Student: Which surface of the target does this binder cover?

Tutor: A mostly helical patch, with a short loop, toward the C-terminal end of actin-related protein 2/3 complex subunit 5 from Basidiomycota. Every structure and every shift in binding here is computed, with no measurement to confirm it.

Student: The target sequence is: MSEYAFRKIDIDALDEDVLLPSDLFDPDPRGPDGALADAKRKSTDVRNLVSKGDIAGALNSILTDPPYGDGVDEAKKLTTSALLLILNSTRAAEIPGILKGLGPDQQDHLMAYLYKGMAALGHGQDVSGSVLLTWHEKLTEVAGVGCIVRVMTDRRIL

The starting design, a 94-residue minibinder, is: SIEEILDELLIILKSGTDPEELLIVARDSLRRVLSMLDRGASVSEAERERIYIKLFASVGIFAVKARKSPSISPDDIEDVRSLAERIIEKLPSQ

The two are predicted to dock like this:
Amino acid sequence: MSEYAFRKIDIDALDEDVLLPSDLFDPDPRGPDGALADAKRKSTDVRNLVSKGDIAGALNSILTDPPYGDGVDEAKKLTTSALLLILNSTRAAEIPGILKGLGPDQQDHLMAYLYKGMAALGHGQDVSGSVLLTWHEKLTEVAGVGCIVRVMTDRRIL
Amino acid sequence: SIEEILDELLIILKSGTDPEELLIVARDSLRRVLSMLDRGASVSEAERERIYIKLFASVGIFAVKARKSPSISPDDIEDVRSLAERIIEKLPSQ
């Protein structure tokens, strides 16, 4: 709910002609079943990689082709849970080196997940505000404040 | 209001070039937010989400600018981070 507030304000303020839904969101080319199957595989891979201490591999997997778009809510839940597991499983000292290994698109996807996690604070999720703040601070340092601007203006929802 | 304090802080952080001045303003702004929360300021769920976003952005922008300056110690940056953590802990859940 809250993640839509900023995007609705921009749309309503700029144009009396309402954009069609198809103009705002591209369908996931994997389809709903394909997106879910991919999310399940990535969730399993992440748990295995984290158990082996391969945080960079886990992030690379979950931040590749994440499930934006309508109609893939279960895939979104699975990938968000896997992402939060990674955040909780990473030593703070290792974060900067791991983030530098991510591509620019992956850094933006991670920032979007951090803001999704912030919106869920106080709703019983498994990650604390302190963990989210740590990752957000380190990611901002590595990726620059432009990353924040791009994510805050992105119409797509994870 | 808490949002107004953070909005003013963000304007200063985005435009400011003096890291020592930014440190003072960041500390003062976050302490003011904490004081309001300690006195029981009412925060709706929608306000809480906007406050988190603005708070995290404030810390990120400050940290980037502060780390470029030799006059700002890591302890000073940690002070700002600690204030933000305390605000997160005191924001009401729904």

The first candidate carries p.Ile53Leu, in the binder's helix 3. The starting design has no reliable placement on the target, so Ile53 has no known partners. Does predicted binding rise, fall or hold?

Tutor: It holds, roughly. The placement stays uncertain, so contacts explain nothing here. The starting design remains the current lead.

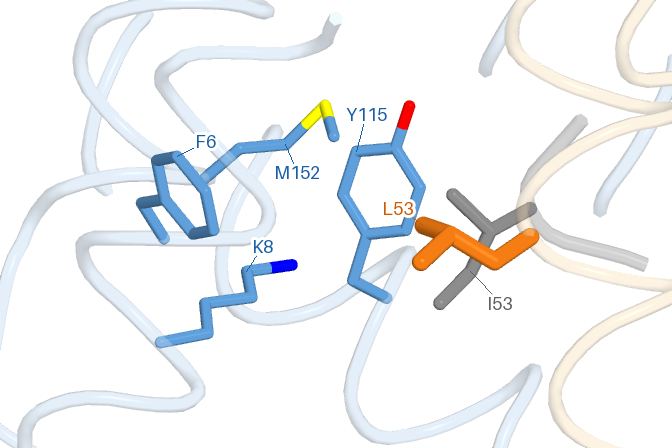
The p.Ile53Leu mutation near target Tyr115 and Met152, with the old side chain gray, the new one orange and target residues blue. In every panel, a dashed line is a polar contact in that particular model; the description keeps to bonds found in a majority of the models.

Student: Would p.Phe56Ile, at another helix 3 position with no assigned partners, change predicted binding?

Tutor: Yes, it is predicted to weaken. Neither version docks convincingly, so the reason is unclear.

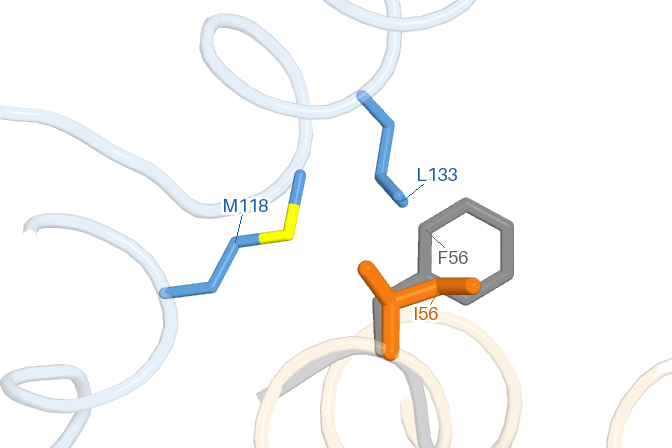
The p.Phe56Ile mutation near target Met118 and Leu133, with the old binder laid onto the new pose.

Student: Ala63, also in helix 3, likewise has no dependable contacts. Does p.Ala63Ile bring stronger predicted binding?

Tutor: Yes, and this candidate becomes the current lead. A credible pose appears, with Ile63 against the target's Glu137. The larger side chain probably covers the nonpolar stem of that glutamate, helping helix 3 settle.

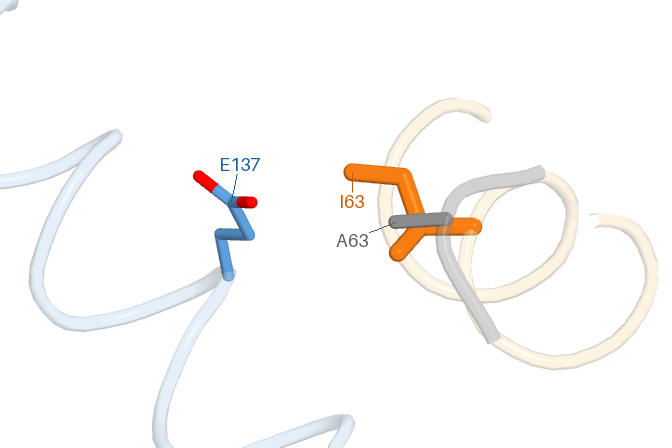
The p.Ala63Ile mutation with target Glu137.

Student: Binder Arg67 forms salt bridges with target Glu137 and Glu141 and leans on the latter, but lies near the target's positive Lys138. Is p.Arg67Ile modelled to bind more tightly or more loosely?

Tutor: Far more loosely, and the pose becomes unreliable. Isoleucine cannot pair with the glutamates, and that attraction apparently outweighs any repulsion from Lys138.

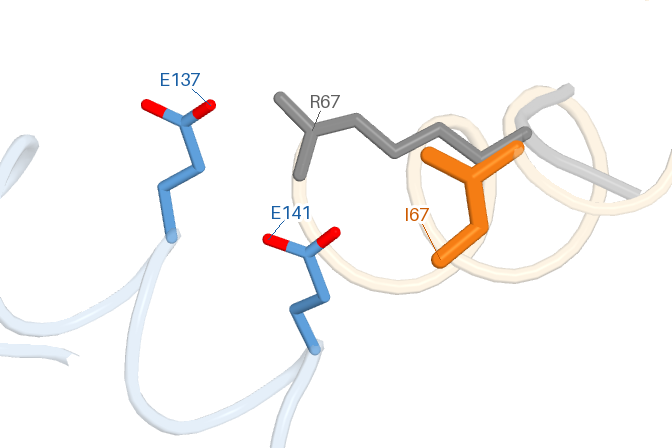
The p.Arg67Ile variant laid onto the earlier design's pose, with target Glu137 and Glu141.

Student: In the binder's helix 4, Glu85 rests against target Leu133. Does p.Glu85Asp raise, lower or preserve predicted binding?

Tutor: It lowers it. Asp85 only grazes Leu133, and binder Val64 loses contact with target Val145. The charge is unchanged, so the shorter reach is the likely cost.

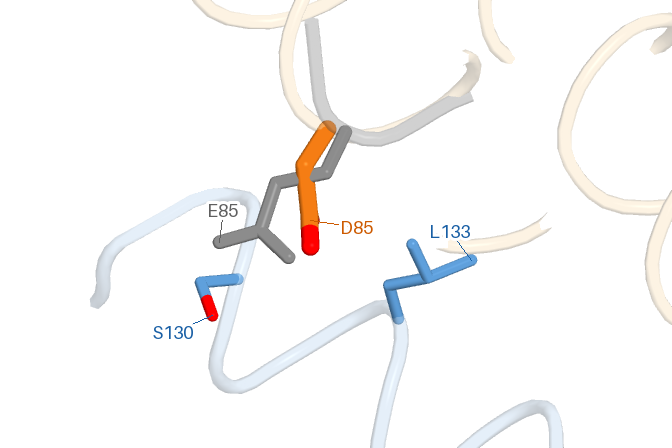
The p.Glu85Asp mutation with target Ser130 and Leu133.

Student: Would p.Glu85Met, replacing that same glutamate on Leu133, bind any differently in the model?

Tutor: Essentially no differently, so Glu85 stays. Met85 lies against target Ser130 and Leu133, and binder Arg48 gains a hydrogen bond to the backbone of target Leu121. Negative charge seems dispensable here if a long, neutral side chain maintains the packing.

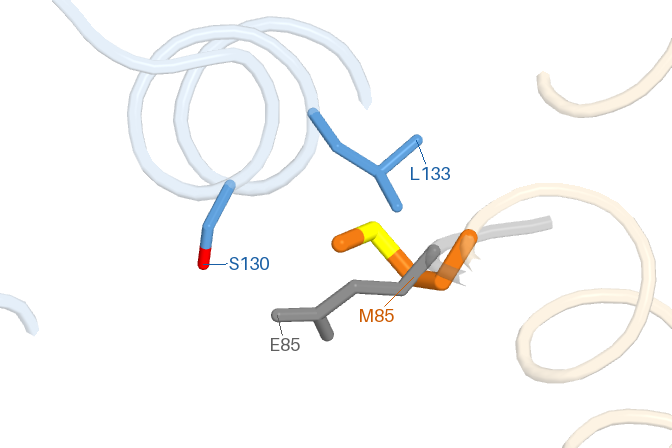
The p.Glu85Met mutation with target Ser130 and Leu133.

Student: Next door, binder Ala84 just brushes target Leu133. Does p.Ala84Ser strengthen predicted binding?

Tutor: No, it weakens it. Ser84 makes the same faint contact, and binder Phe56 even gains one with target Tyr115, so contacts don't account for the loss. Serine's lower helix propensity might.

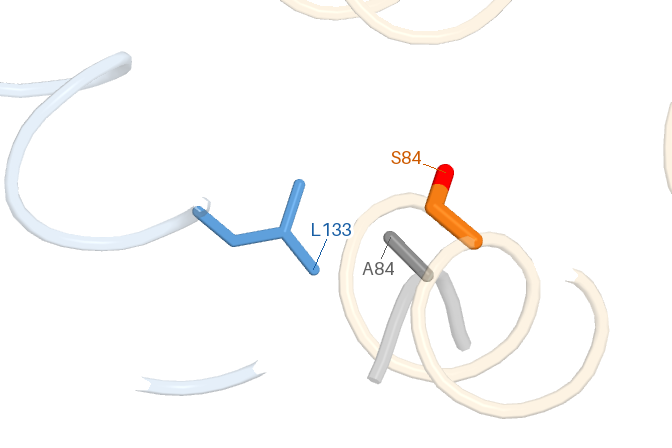
The p.Ala84Ser mutation with target Leu133.

Student: Binder Arg81, in helix 4, lies against target Leu133 and forms a salt bridge with Glu137. Is predicted binding tighter or looser with p.Arg81Lys?

Tutor: Looser. Lys81 keeps the salt bridge but rests on Glu137 instead of Leu133, while binder Arg48 gains a hydrogen bond to the backbone of target Leu121. Charge alone seems insufficient; arginine's longer side chain and flat tip may fit better.

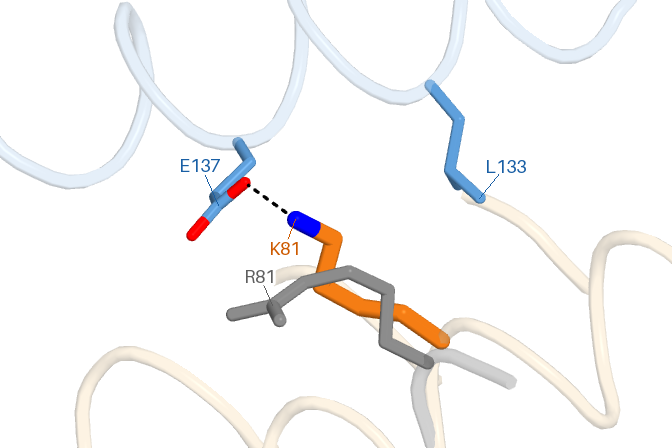
The p.Arg81Lys mutation with target Leu133 and Glu137.

Student: Back to binder Glu85, on target Leu133. Does p.Glu85Lys raise, lower or preserve predicted binding?

Tutor: It lowers it sharply, leaving no trustworthy pose. Lysine is long, like the tolerated methionine, so positive charge is the likelier problem, perhaps because binder Arg81 sits one helical turn away.

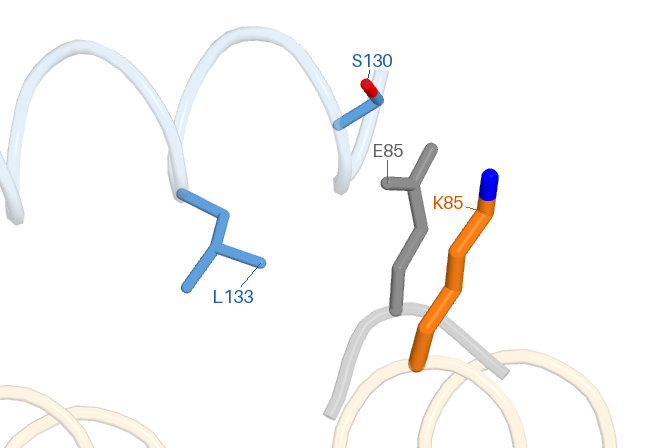
The p.Glu85Lys mutation with target Ser130 and Leu133.

Student: In the current lead, binder Phe56 nestles among target Met118, Leu132, Leu133 and His136. Would p.Phe56Gln alter predicted binding?

Tutor: Yes, it comes out weaker. Gln56 touches target Leu114, Tyr115, Met118, Leu133 and His136, hydrogen-bonds to the backbone of Leu132, and uses its own backbone to bond with His136. Binder Ile53 and Ile88 also reach target Ala119 and Met118, respectively. Extra contacts need not help: this largely hydrophobic pocket probably suits a phenyl ring better than a polar amide or the smaller, branched isoleucine.

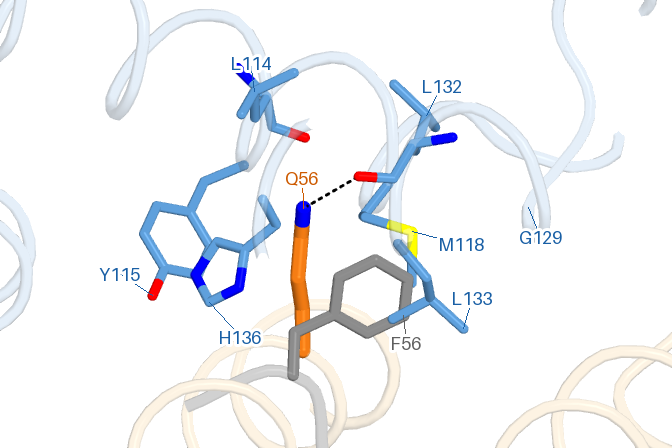
The p.Phe56Gln mutation with target residues including Tyr115, Met118, Leu132, Leu133 and His136.

Student: One turn earlier, binder Tyr52 covers target Met118 and Leu121. Does p.Tyr52Ile give stronger computed binding?

Tutor: No, weaker. Ile52 keeps the same partners, so their identity doesn't explain it. A broad aromatic ring may simply cover them more fully.

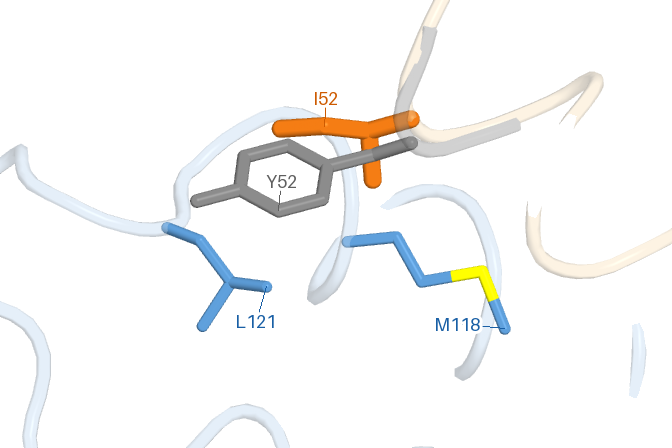
The p.Tyr52Ile mutation with target Met118 and Leu121.

Student: Binder Pro92, at the end of helix 4, has no lasting contact with the target. Is p.Pro92Ala expected to bind more tightly or more loosely?

Tutor: More tightly, and it joins Ile63 in the current lead. Ala92 only skims target Gly122, while the backbone of binder Phe56 gains a hydrogen bond to target His136. The benefit may be indirect: alanine restores the backbone NH that proline lacks and could steady the helix end.

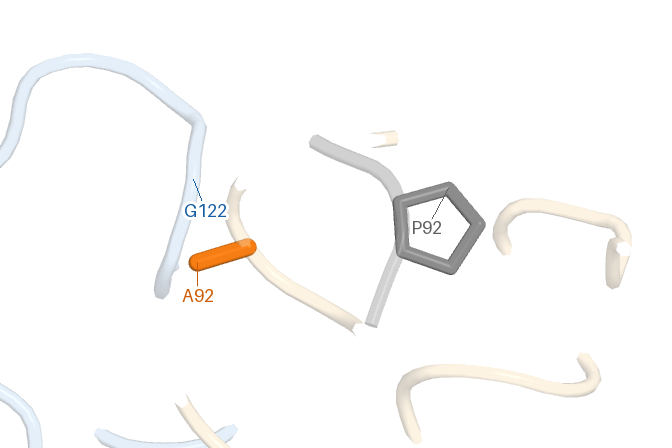
The p.Pro92Ala mutation near target Gly122, with the old binder laid onto the new pose.

Student: Binder Gly60, in helix 3, makes only glancing contact with target His136 and Thr140. Does p.Gly60Ser raise, lower or preserve predicted binding?

Tutor: It raises it greatly, and Ser60 is carried into the current lead. It hydrogen-bonds to target His136 and the backbone of Glu137, and fits against Glu137 and Thr140. Binder Phe56 gives up its backbone bond to His136, and binder Glu85 trades packing against target Leu133 for a hydrogen bond to Ser130. Serine plausibly fills a small gap while satisfying the polar groups around it.

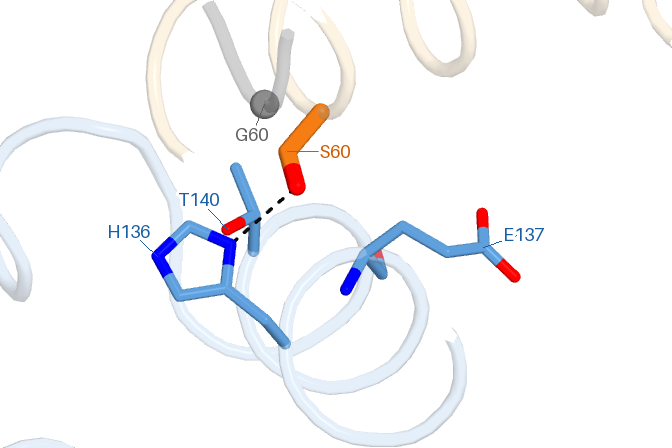
The p.Gly60Ser mutation with target His136, Glu137 and Thr140.

Student: Binder Ile53 now sits against target Tyr115 and Met152. Would p.Ile53Leu make a predicted difference in this setting?

Tutor: Essentially none, so Ile53 stays. Leu53 meets the same residues, suggesting that this patch accepts either branching pattern in a hydrophobic side chain of this size.

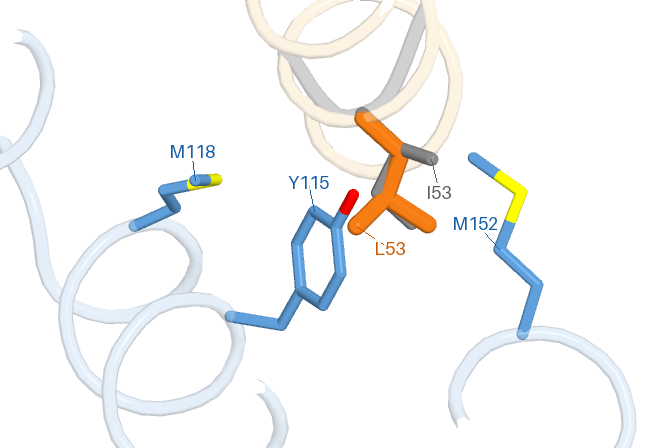
The p.Ile53Leu mutation with target Tyr115, Met118 and Met152.

Student: Binder Ala57, in helix 3, tucks against target Ile148. Does p.Ala57Lys bring stronger predicted binding?

Tutor: No, it becomes much weaker. Lys57 has only marginal contact with target His136, Val145 and Ile148, and binder Arg81 loses a hydrogen bond to target Thr134. A long, charged side chain probably cannot be accommodated in this tight, mostly nonpolar spot.

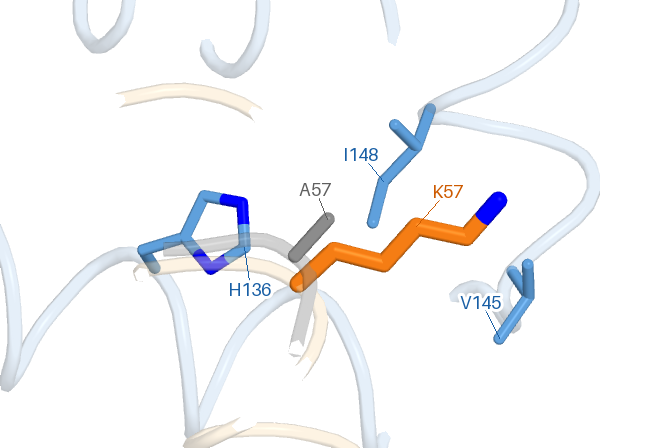
The p.Ala57Lys mutation with target His136, Val145 and Ile148.

Student: Binder Phe56 still sits among target Met118, Leu132, Leu133 and His136. Is predicted binding tighter or looser with p.Phe56Trp?

Tutor: Much looser, and the binder no longer has a convincing placement. The indole is presumably too bulky. With isoleucine and glutamine also faring worse, the pocket seems to select for phenylalanine's size and shape as well as its hydrophobicity.

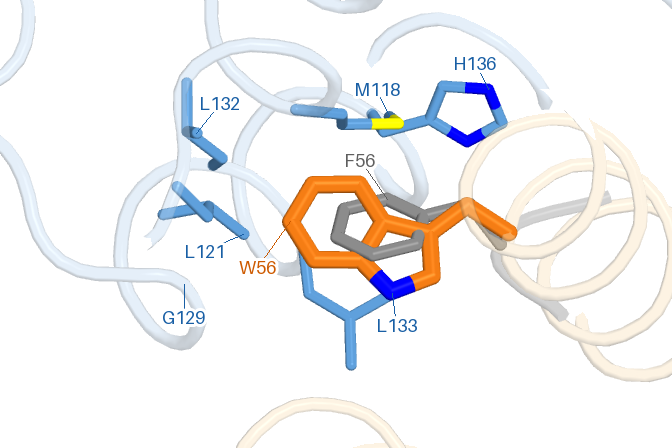
The p.Phe56Trp mutation with target residues including Met118, Leu132, Leu133 and His136.

Student: Which design is best overall?

Tutor: The one combining p.Ala63Ile, p.Pro92Ala and p.Gly60Ser. It is predicted to bind far better than the start, with a confidently modelled interface. Its sequence is: SIEEILDELLIILKSGTDPEELLIVARDSLRRVLSMLDRGASVSEAERERIYIKLFASVSIFIVKARKSPSISPDDIEDVRSLAERIIEKLASQ

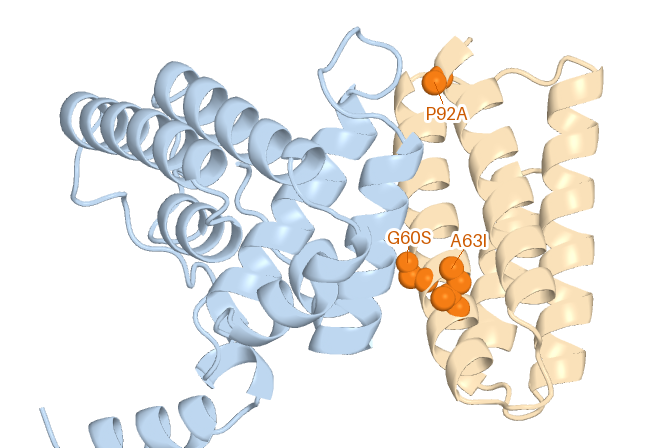
The whole final complex, with the target pale blue, the binder pale orange and side chains that differ from the start as orange spheres.

Student: So what does this target want from a binder?

Tutor: The predictions favor an interface carried by the binder's helix 3. Toward one end, they prefer aromatic Tyr52 over target Met118 and Leu121, Phe56 in the pocket beside Leu133 and His136, and isoleucine or leucine at binder position 53. In the middle, they favor small side chains: binder Ala57 against target Ile148, and Ser60 bonding to target His136 and Glu137. Farther along, binder Ile63 covers target Glu137, and Arg67 pairs with target Glu137 and Glu141. Binder Glu45, Glu49, Val59, Ile61 and Val64 also make contact, but no candidate varies them.

On the binder's helix 4, the predictions favor arginine at 81, alanine at 84 and 92, and a long acidic or neutral side chain at 85. They argue against replacing Phe56 with something smaller, larger or more polar, crowding position 57 with a charged side chain, removing the charge at 67, and shortening position 85 or making it positive.